Client: My target is a bacterial DUF5615 family PIN-like protein. The site mixes acidic and greasy side chains on a helix with a polar loop nearby. How does a minibinder satisfy both kinds of chemistry?

Target: MKILLDHNLDRRLKNSLSDFECWTTQEMGWSNAQNGELLSLAEVEGFAVLLTADANIKAQQNLSGRLISVLVLRALNNRLVTHIEMLEDVRSELSKIRKGEVVEIFHR

Starting binder: QQPEITEEERELRAMYARLIEVLRALRRMGSPEARRLFRRGFRLLMEIFRAVQRVAYERRRRARAQQQ

This is the structural model for those sequences.
């Protein structure tokens, strides 16, 4: 499973996801891509999931018909340690997430 | 929980997936000409997806009307 880390996540988070093939939007050169453009770029490059802290993506994007899914980290802060604490839940959701789905994971 | 998709929507989704495969091939080539074709093809990909979304919205709208 190939995972794209959005630019609003600390890039060091991928070190704790070594069981997956992870890339950042910065590594792909997509730091300025937004909305549907990012999702279509990620689909072209074969990403299965976009991992993001952007809570607005669920309201702004209809993923019906998409080949990629989105997993949203919801927390009171977006520090690296907070997101690391969520990774057990992230792994659980990744095992059952389906194409075109937006899933939110809440810290606490 | 979505109504069964229409033949039109299924065809548009298939076009989207096929164009993704073409764009992946262009990305692997990496030549300046392949990059130019990629940009043009990517614009088409975005237009096709907008069509998928439009048809999917109409399907959901009809389903809601039938449930009334």
């Amino acid at each position: 499973m190939k995972i794209l880390l959005d630019h609003n996540l600390d890039r060091r988070l991928k070190n704790s996801l070594s069981d997956f093939e992870c890339w950042t939007t910065q590594e792909m050169g997509w730091s300025n891509a937004q909305n549907g453009e990012l999702l279509s770029l990620a689909e072209v490059e074969g990403f299965a999931v976009l991992l993001t802290a952007d809570a607005n993506i669920k309201a702004q994007q209809n993923l019906s018909g998409r080949l990629i899914s989105v997993l949203v980290l919801r927390a009171l802060n977006n520090r690296l340690v907070t997101h690391i604490e969520m990774l057990e839940d992230v792994r659980s959701e990744l095992s059952k997430i389906r194409k075109g789905e937006v899933v939110e994971i809440f810290h606490r | 929980q979505q109504p069964e998709i229409t033949e039109e929507e299924r065809e548009l989704r298939a076009m989207y997936a096929r164009l993704i495969e073409v764009l992946r091939a262009l990305r692997r080539m990496g030549s300046p000409e392949a990059r130019r074709l990629f940009r043009r093809g990517f614009r088409l990909l975005m237009e096709i997806f907008r069509a998928v979304q439009r048809v999917a919205y109409e399907r959901r709208r009809r389903a809601r009307a039938q449930q009334q």

Consultant: All the structures and binding outcomes here come from computation, and none from experiment. The binder starts with two helices against the site, surrounding target V44 with hydrophobic side chains and reaching E43, E45 and the loop from N62 to R66. Each step makes one swap in the reference, the top-ranked design at that point.

Client: What does R24L do, in the binder's first helix?

Consultant: Predicted affinity falls sharply. R24 lies against target V44 and hydrogen-bonds to the backbone of E43 and V44. With leucine, no reliable pose emerges, probably because its side chain cannot make those bonds.

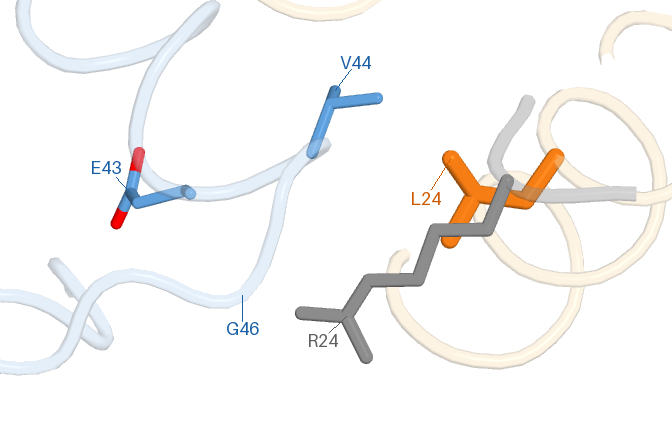
R24L beside target E43, V44 and G46, with the variant overlaid on the earlier pose, the old side chain gray, the new one orange and target residues blue. Here and below, any dashes link polar atoms that lie close in one sampled model; only those that persist from model to model count as bonds in the text.

Client: And Q53E, in the second helix?

Consultant: It ranks far worse. Q53 rests on target N62 and hydrogen-bonds to the S64 backbone, whereas glutamate only grazes Q61. The shapes are similar, so the loop seems to need a neutral amide that can donate a hydrogen bond.

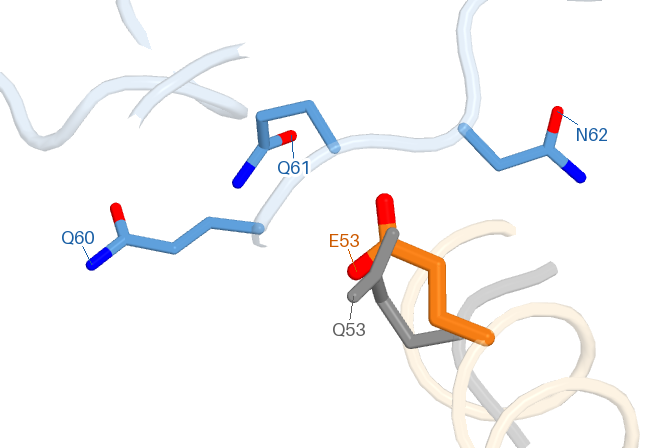
Q53E near target Q60, Q61 and N62, with the old binder overlaid on the new pose.

Client: What about Y16K?

Consultant: The predicted effect is strongly negative. Y16 leans on target E43 and hydrogen-bonds to S40, E43 and R66. Lysine might be expected to pair with E43, but in this sequence it yields no dependable pose.

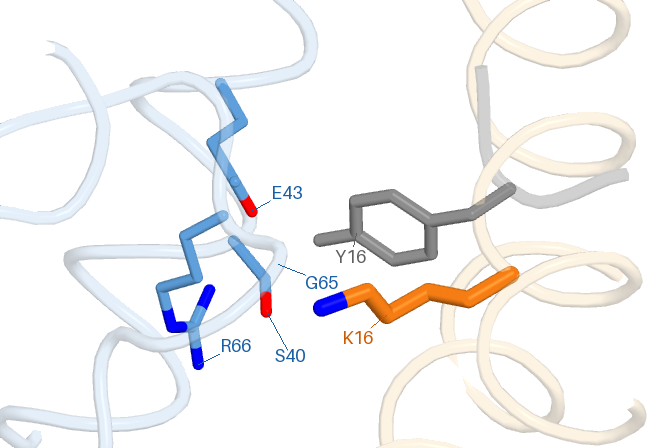
Y16K with target S40, E43, G65 and R66.

Client: How does L45I fare?

Consultant: It is inferior by the score. Binder L45 only brushes target S40 and V44. Isoleucine makes no lasting contact, and the pose changes. Branching closer to the backbone may disturb how the helix sits.

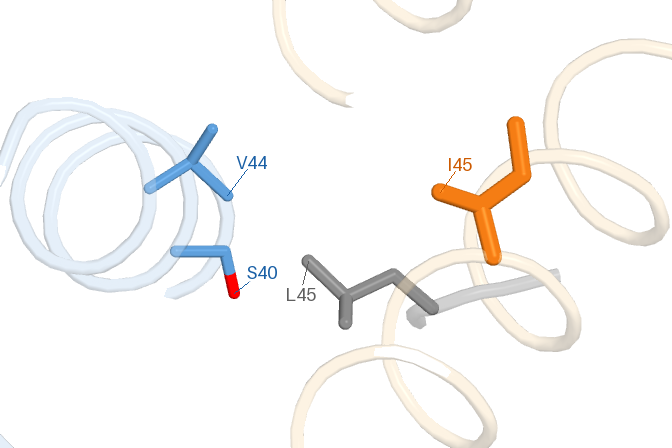
L45I with target S40 and V44.

Client: And F38L?

Consultant: It is predicted to bind much more weakly. F38 presses against target V44, and leucine leaves the placement uncertain. Being hydrophobic is apparently not enough, and the ring's size or shape may matter.

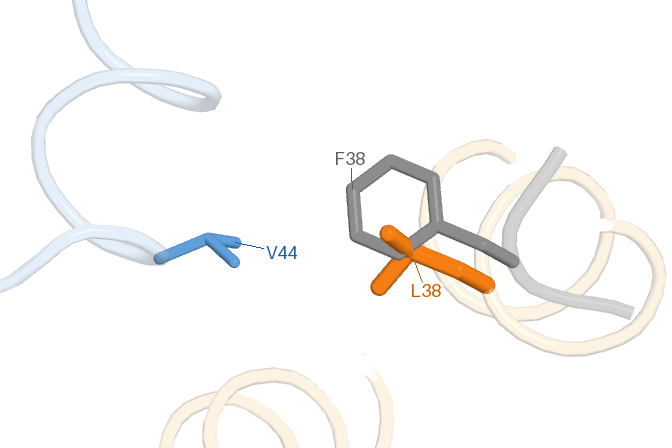
F38L with target V44.

Client: What happens with L45N?

Consultant: It ranks far worse. Of leucine's light contacts with target S40 and V44, asparagine keeps only S40. That hardly explains the drop, though asparagine's poor fit in helices could contribute.

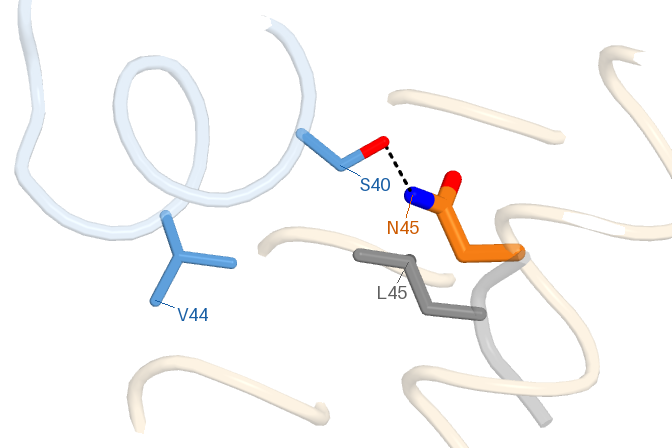
L45N with target S40 and V44.

Client: What about F49Q?

Consultant: Predicted affinity rises, and this becomes the reference. F49 lies against target G65 and R66, while glutamine keeps just the R66 contact. A flexible polar side chain plausibly suits this loop better than a large ring.

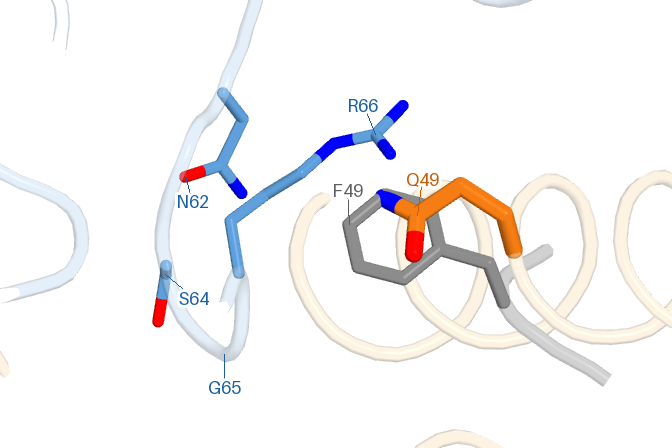
F49Q with target N62, S64, G65 and R66.

Client: With Q49 in place, what does Y16V do?

Consultant: It ranks worse. Valine gives up tyrosine's hydrogen bonds to target S40, E43 and R66, and just skims G65. Binder Q49 picks up bonds to S40 and E43, while R13 loses its bond to S64 and meets L67. That rearrangement seems not to make up for valine's short reach.

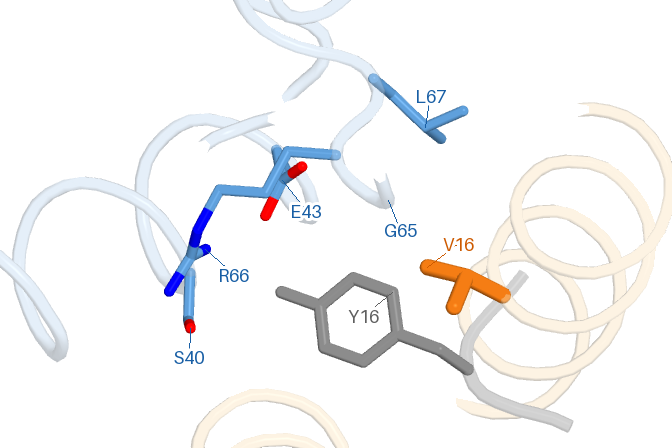
Y16V with target S40, E43, G65, R66 and L67.

Client: And F38D?

Consultant: The predicted effect is negative. Aspartate loses the ring's contact with target V44 and finds no stable partner, although binder R27 now touches V44. As with leucine, the missing ring is a likely cause.

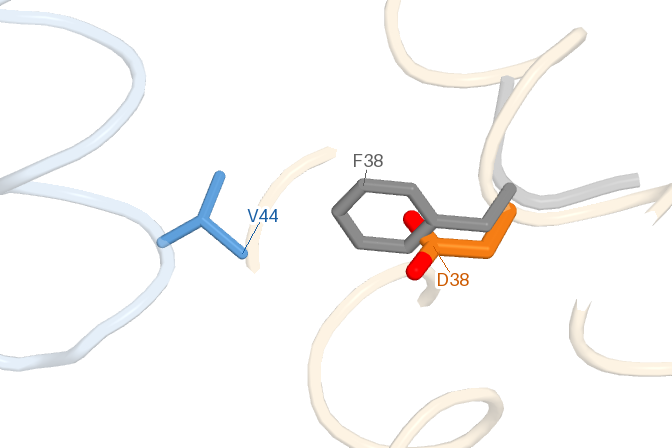
F38D with target V44.

Client: What does Y16K do on this reference?

Consultant: It is predicted to bind more tightly, so the reference now carries K16 and Q49. In place of tyrosine's bonds, lysine forms a salt bridge with target E43 and a hydrogen bond to the G65 backbone, despite the nearby positive charge of R66. Binder R60 gains a bond to S64, R13 loses its hold on S64 and G65, and I20 leaves E43.

The same swap ranks far worse alongside F49, so its value depends on position 49. Perhaps glutamine gives lysine room or a more polar setting.

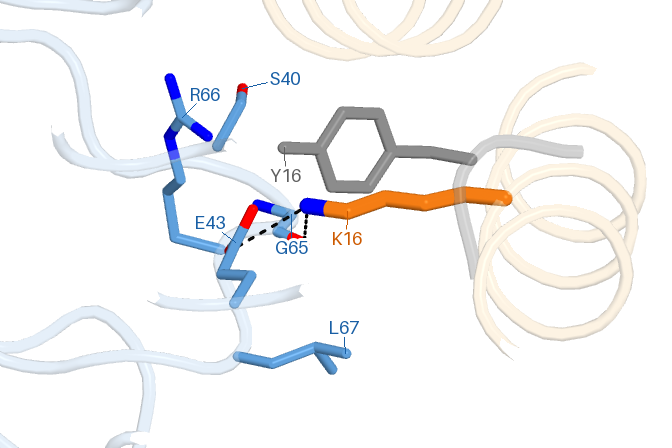
Y16K with target S40, E43, G65, R66 and L67.

Client: How about Q49M?

Consultant: Predicted affinity falls steeply. In this reference, Q49 hydrogen-bonds to the target's S64 backbone as well as resting on R66. Methionine gives no trustworthy pose. Like phenylalanine it lacks the amide, which suggests that polarity matters here.

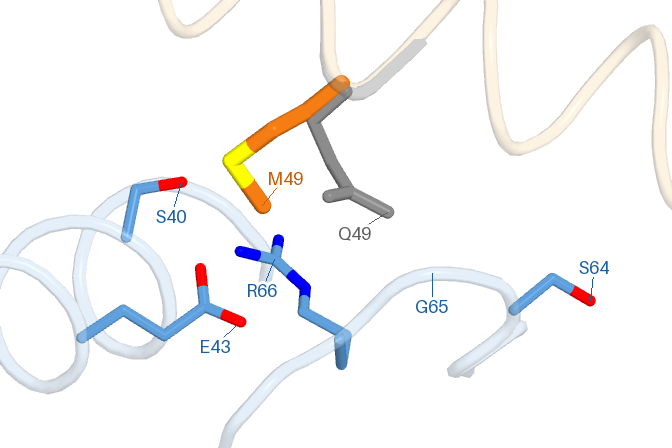
Q49M near target S40, E43, S64, G65 and R66, with the variant overlaid on the earlier pose.

Client: And R24E?

Consultant: It is far inferior by the score. Arginine's bonds to the backbone of target E43 and V44 give way to an uncertain pose. Glutamate cannot donate to backbone carbonyls, and it is probably repelled by E43 and E45.

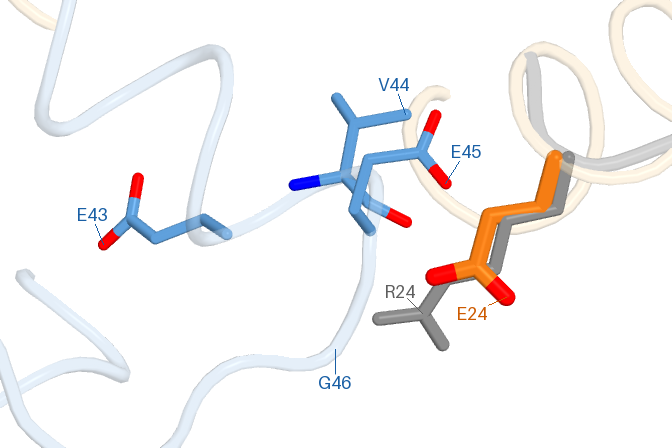
R24E near target E43, V44, E45 and G46, with the variant overlaid on the earlier pose.

Client: What does L45R do?

Consultant: It ranks far worse. Leucine's faint contacts with target S40 and V44 are replaced by no credible pose at all. Isoleucine, asparagine and arginine all trail leucine, so its role may be to support the binder's own structure.

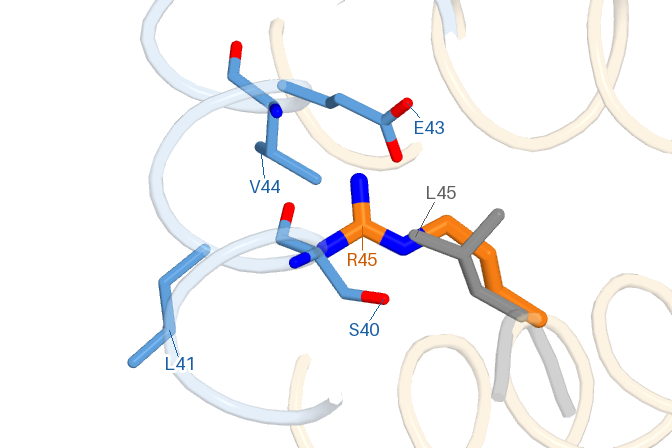
L45R near target S40, L41, E43 and V44, with the variant overlaid on the earlier pose.

Client: And F42R?

Consultant: It is predicted to bind far more weakly. F42 spreads across target E37, S40, L41 and V44, while arginine retains only L41. A flexible, charged chain seems unable to cover that surface as the ring does.

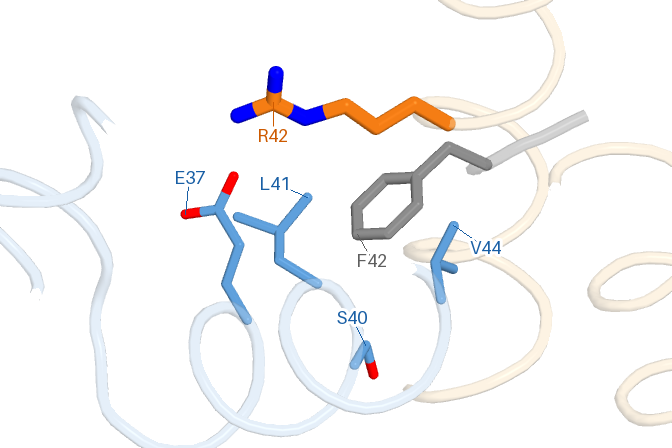
F42R with target E37, S40, L41 and V44.

Client: What about A56F?

Consultant: Predicted affinity falls. Alanine scarcely reaches target S64. Phenylalanine settles against N62 and S64, and binder Y57 also meets N62, but R60 loses its bond to S64. The added contact may be poor payment for that polar link.

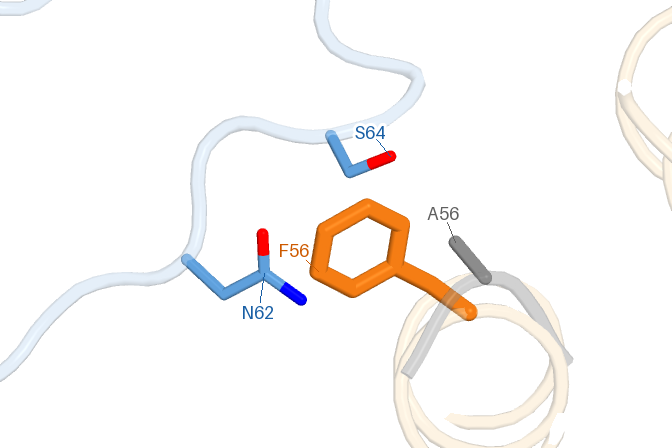
A56F with target N62 and S64.

Client: How does R13M fare?

Consultant: It ranks about level, and the reference stays. R13 by now only grazes target S64 and G65, and methionine rests on G65. Arginine seems to have little left to contribute here.

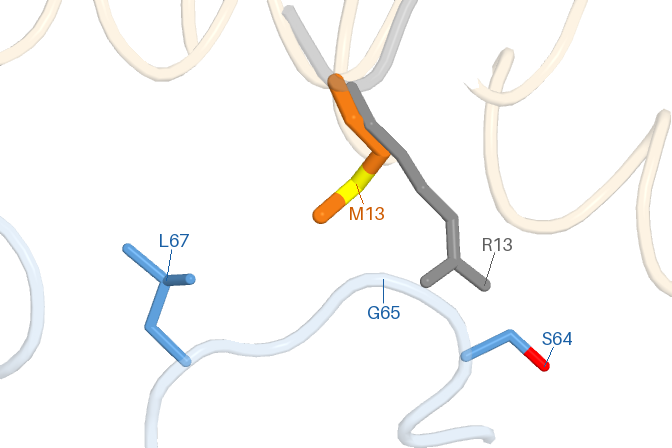
R13M with target S64, G65 and L67.

Client: And R24H?

Consultant: The predicted effect is negative. Histidine keeps the bond to the target's V44 backbone, but loses the one to E43 and the packing against V44. Binder F42 also slips off V44. Unlike leucine or glutamate, histidine can donate a hydrogen bond, but it probably lacks arginine's reach.

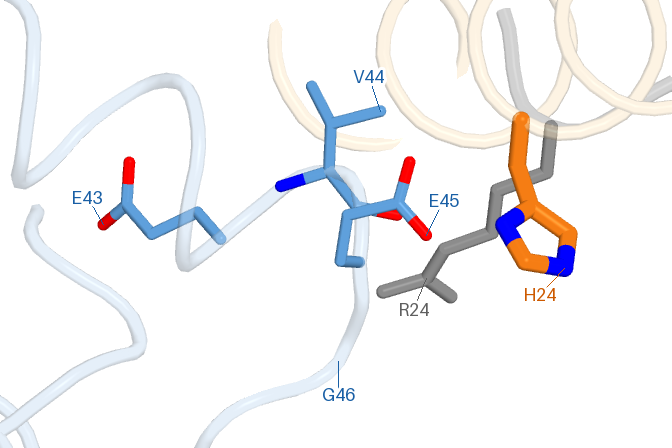
R24H with target E43, V44, E45 and G46.

Client: What happens with K16Q?

Consultant: Predicted affinity falls a long way. The salt bridge to target E43 and the bond to G65 go, leaving a glancing touch on G65. Binder Q49 turns from S64 and R66 to bond with S40 and E43. Valine draws Q49 to the same partners, so a residue at 16 that engages E43 may free Q49 for the loop.

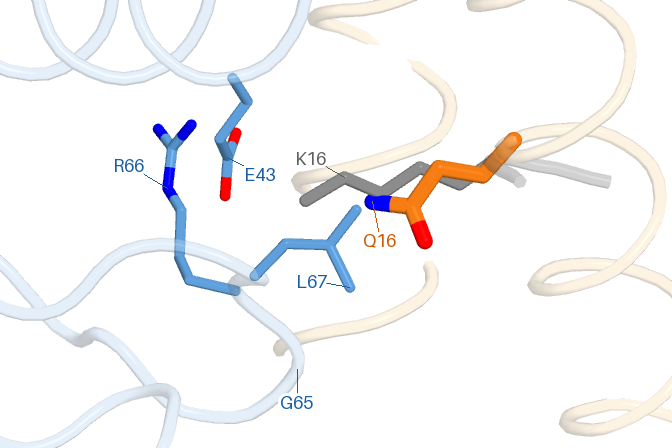
K16Q with target E43, G65, R66 and L67.

Client: And F42K?

Consultant: It is far inferior by the score. Lysine forms a salt bridge with target E37 and still touches L41, but loses S40 and V44. As with arginine, charge appears to be no substitute for the ring's coverage.

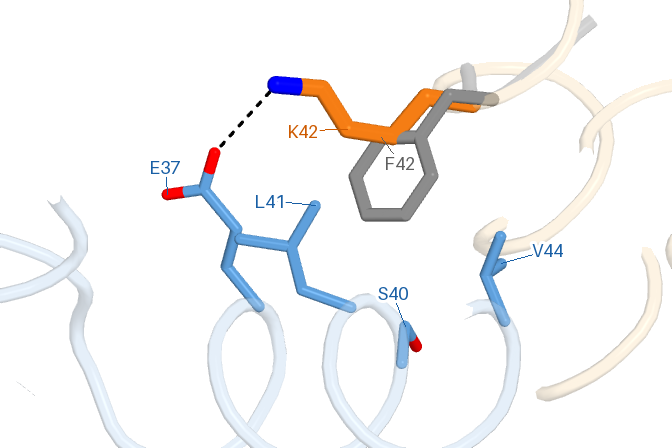
F42K with target E37, S40, L41 and V44.

Client: Which design comes out on top?

Consultant: The one carrying F49Q and Y16K. It ranks far better than the start, and its interface is predicted with confidence.

Final binder: QQPEITEEERELRAMKARLIEVLRALRRMGSPEARRLFRRGFRLLMEIQRAVQRVAYERRRRARAQQQ

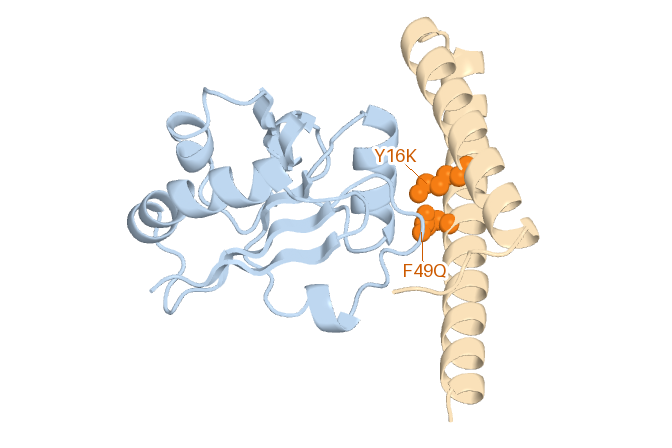
The final complex, with the target pale blue, the binder pale orange and side chains that differ from the start as orange spheres.

Client: So what does this target want from a binder?

Consultant: The predictions favor a hydrophobic cluster with polar anchors around it. On the binder, they favor phenylalanine at 38 and 42 against target V44, and arginine at 24 for the backbone of E43 and V44. Binder I20 and L23 also cover V44, M46 meets E37 and R27 pairs with E45, though no swap probes them.

Toward the target's loop, they favor glutamine at binder positions 49 and 53, with R60 bonded to S64. Lysine at 16 is favored for target E43 when paired with Q49, but not with F49. Leucine is preferred at binder position 45 despite its slight contact, while 13 tolerates methionine.

They disfavor charge at 38 or 42, acids at 24 or 53, hydrophobic residues at 24 or 49, valine or glutamine at 16, and a bulky ring at 56.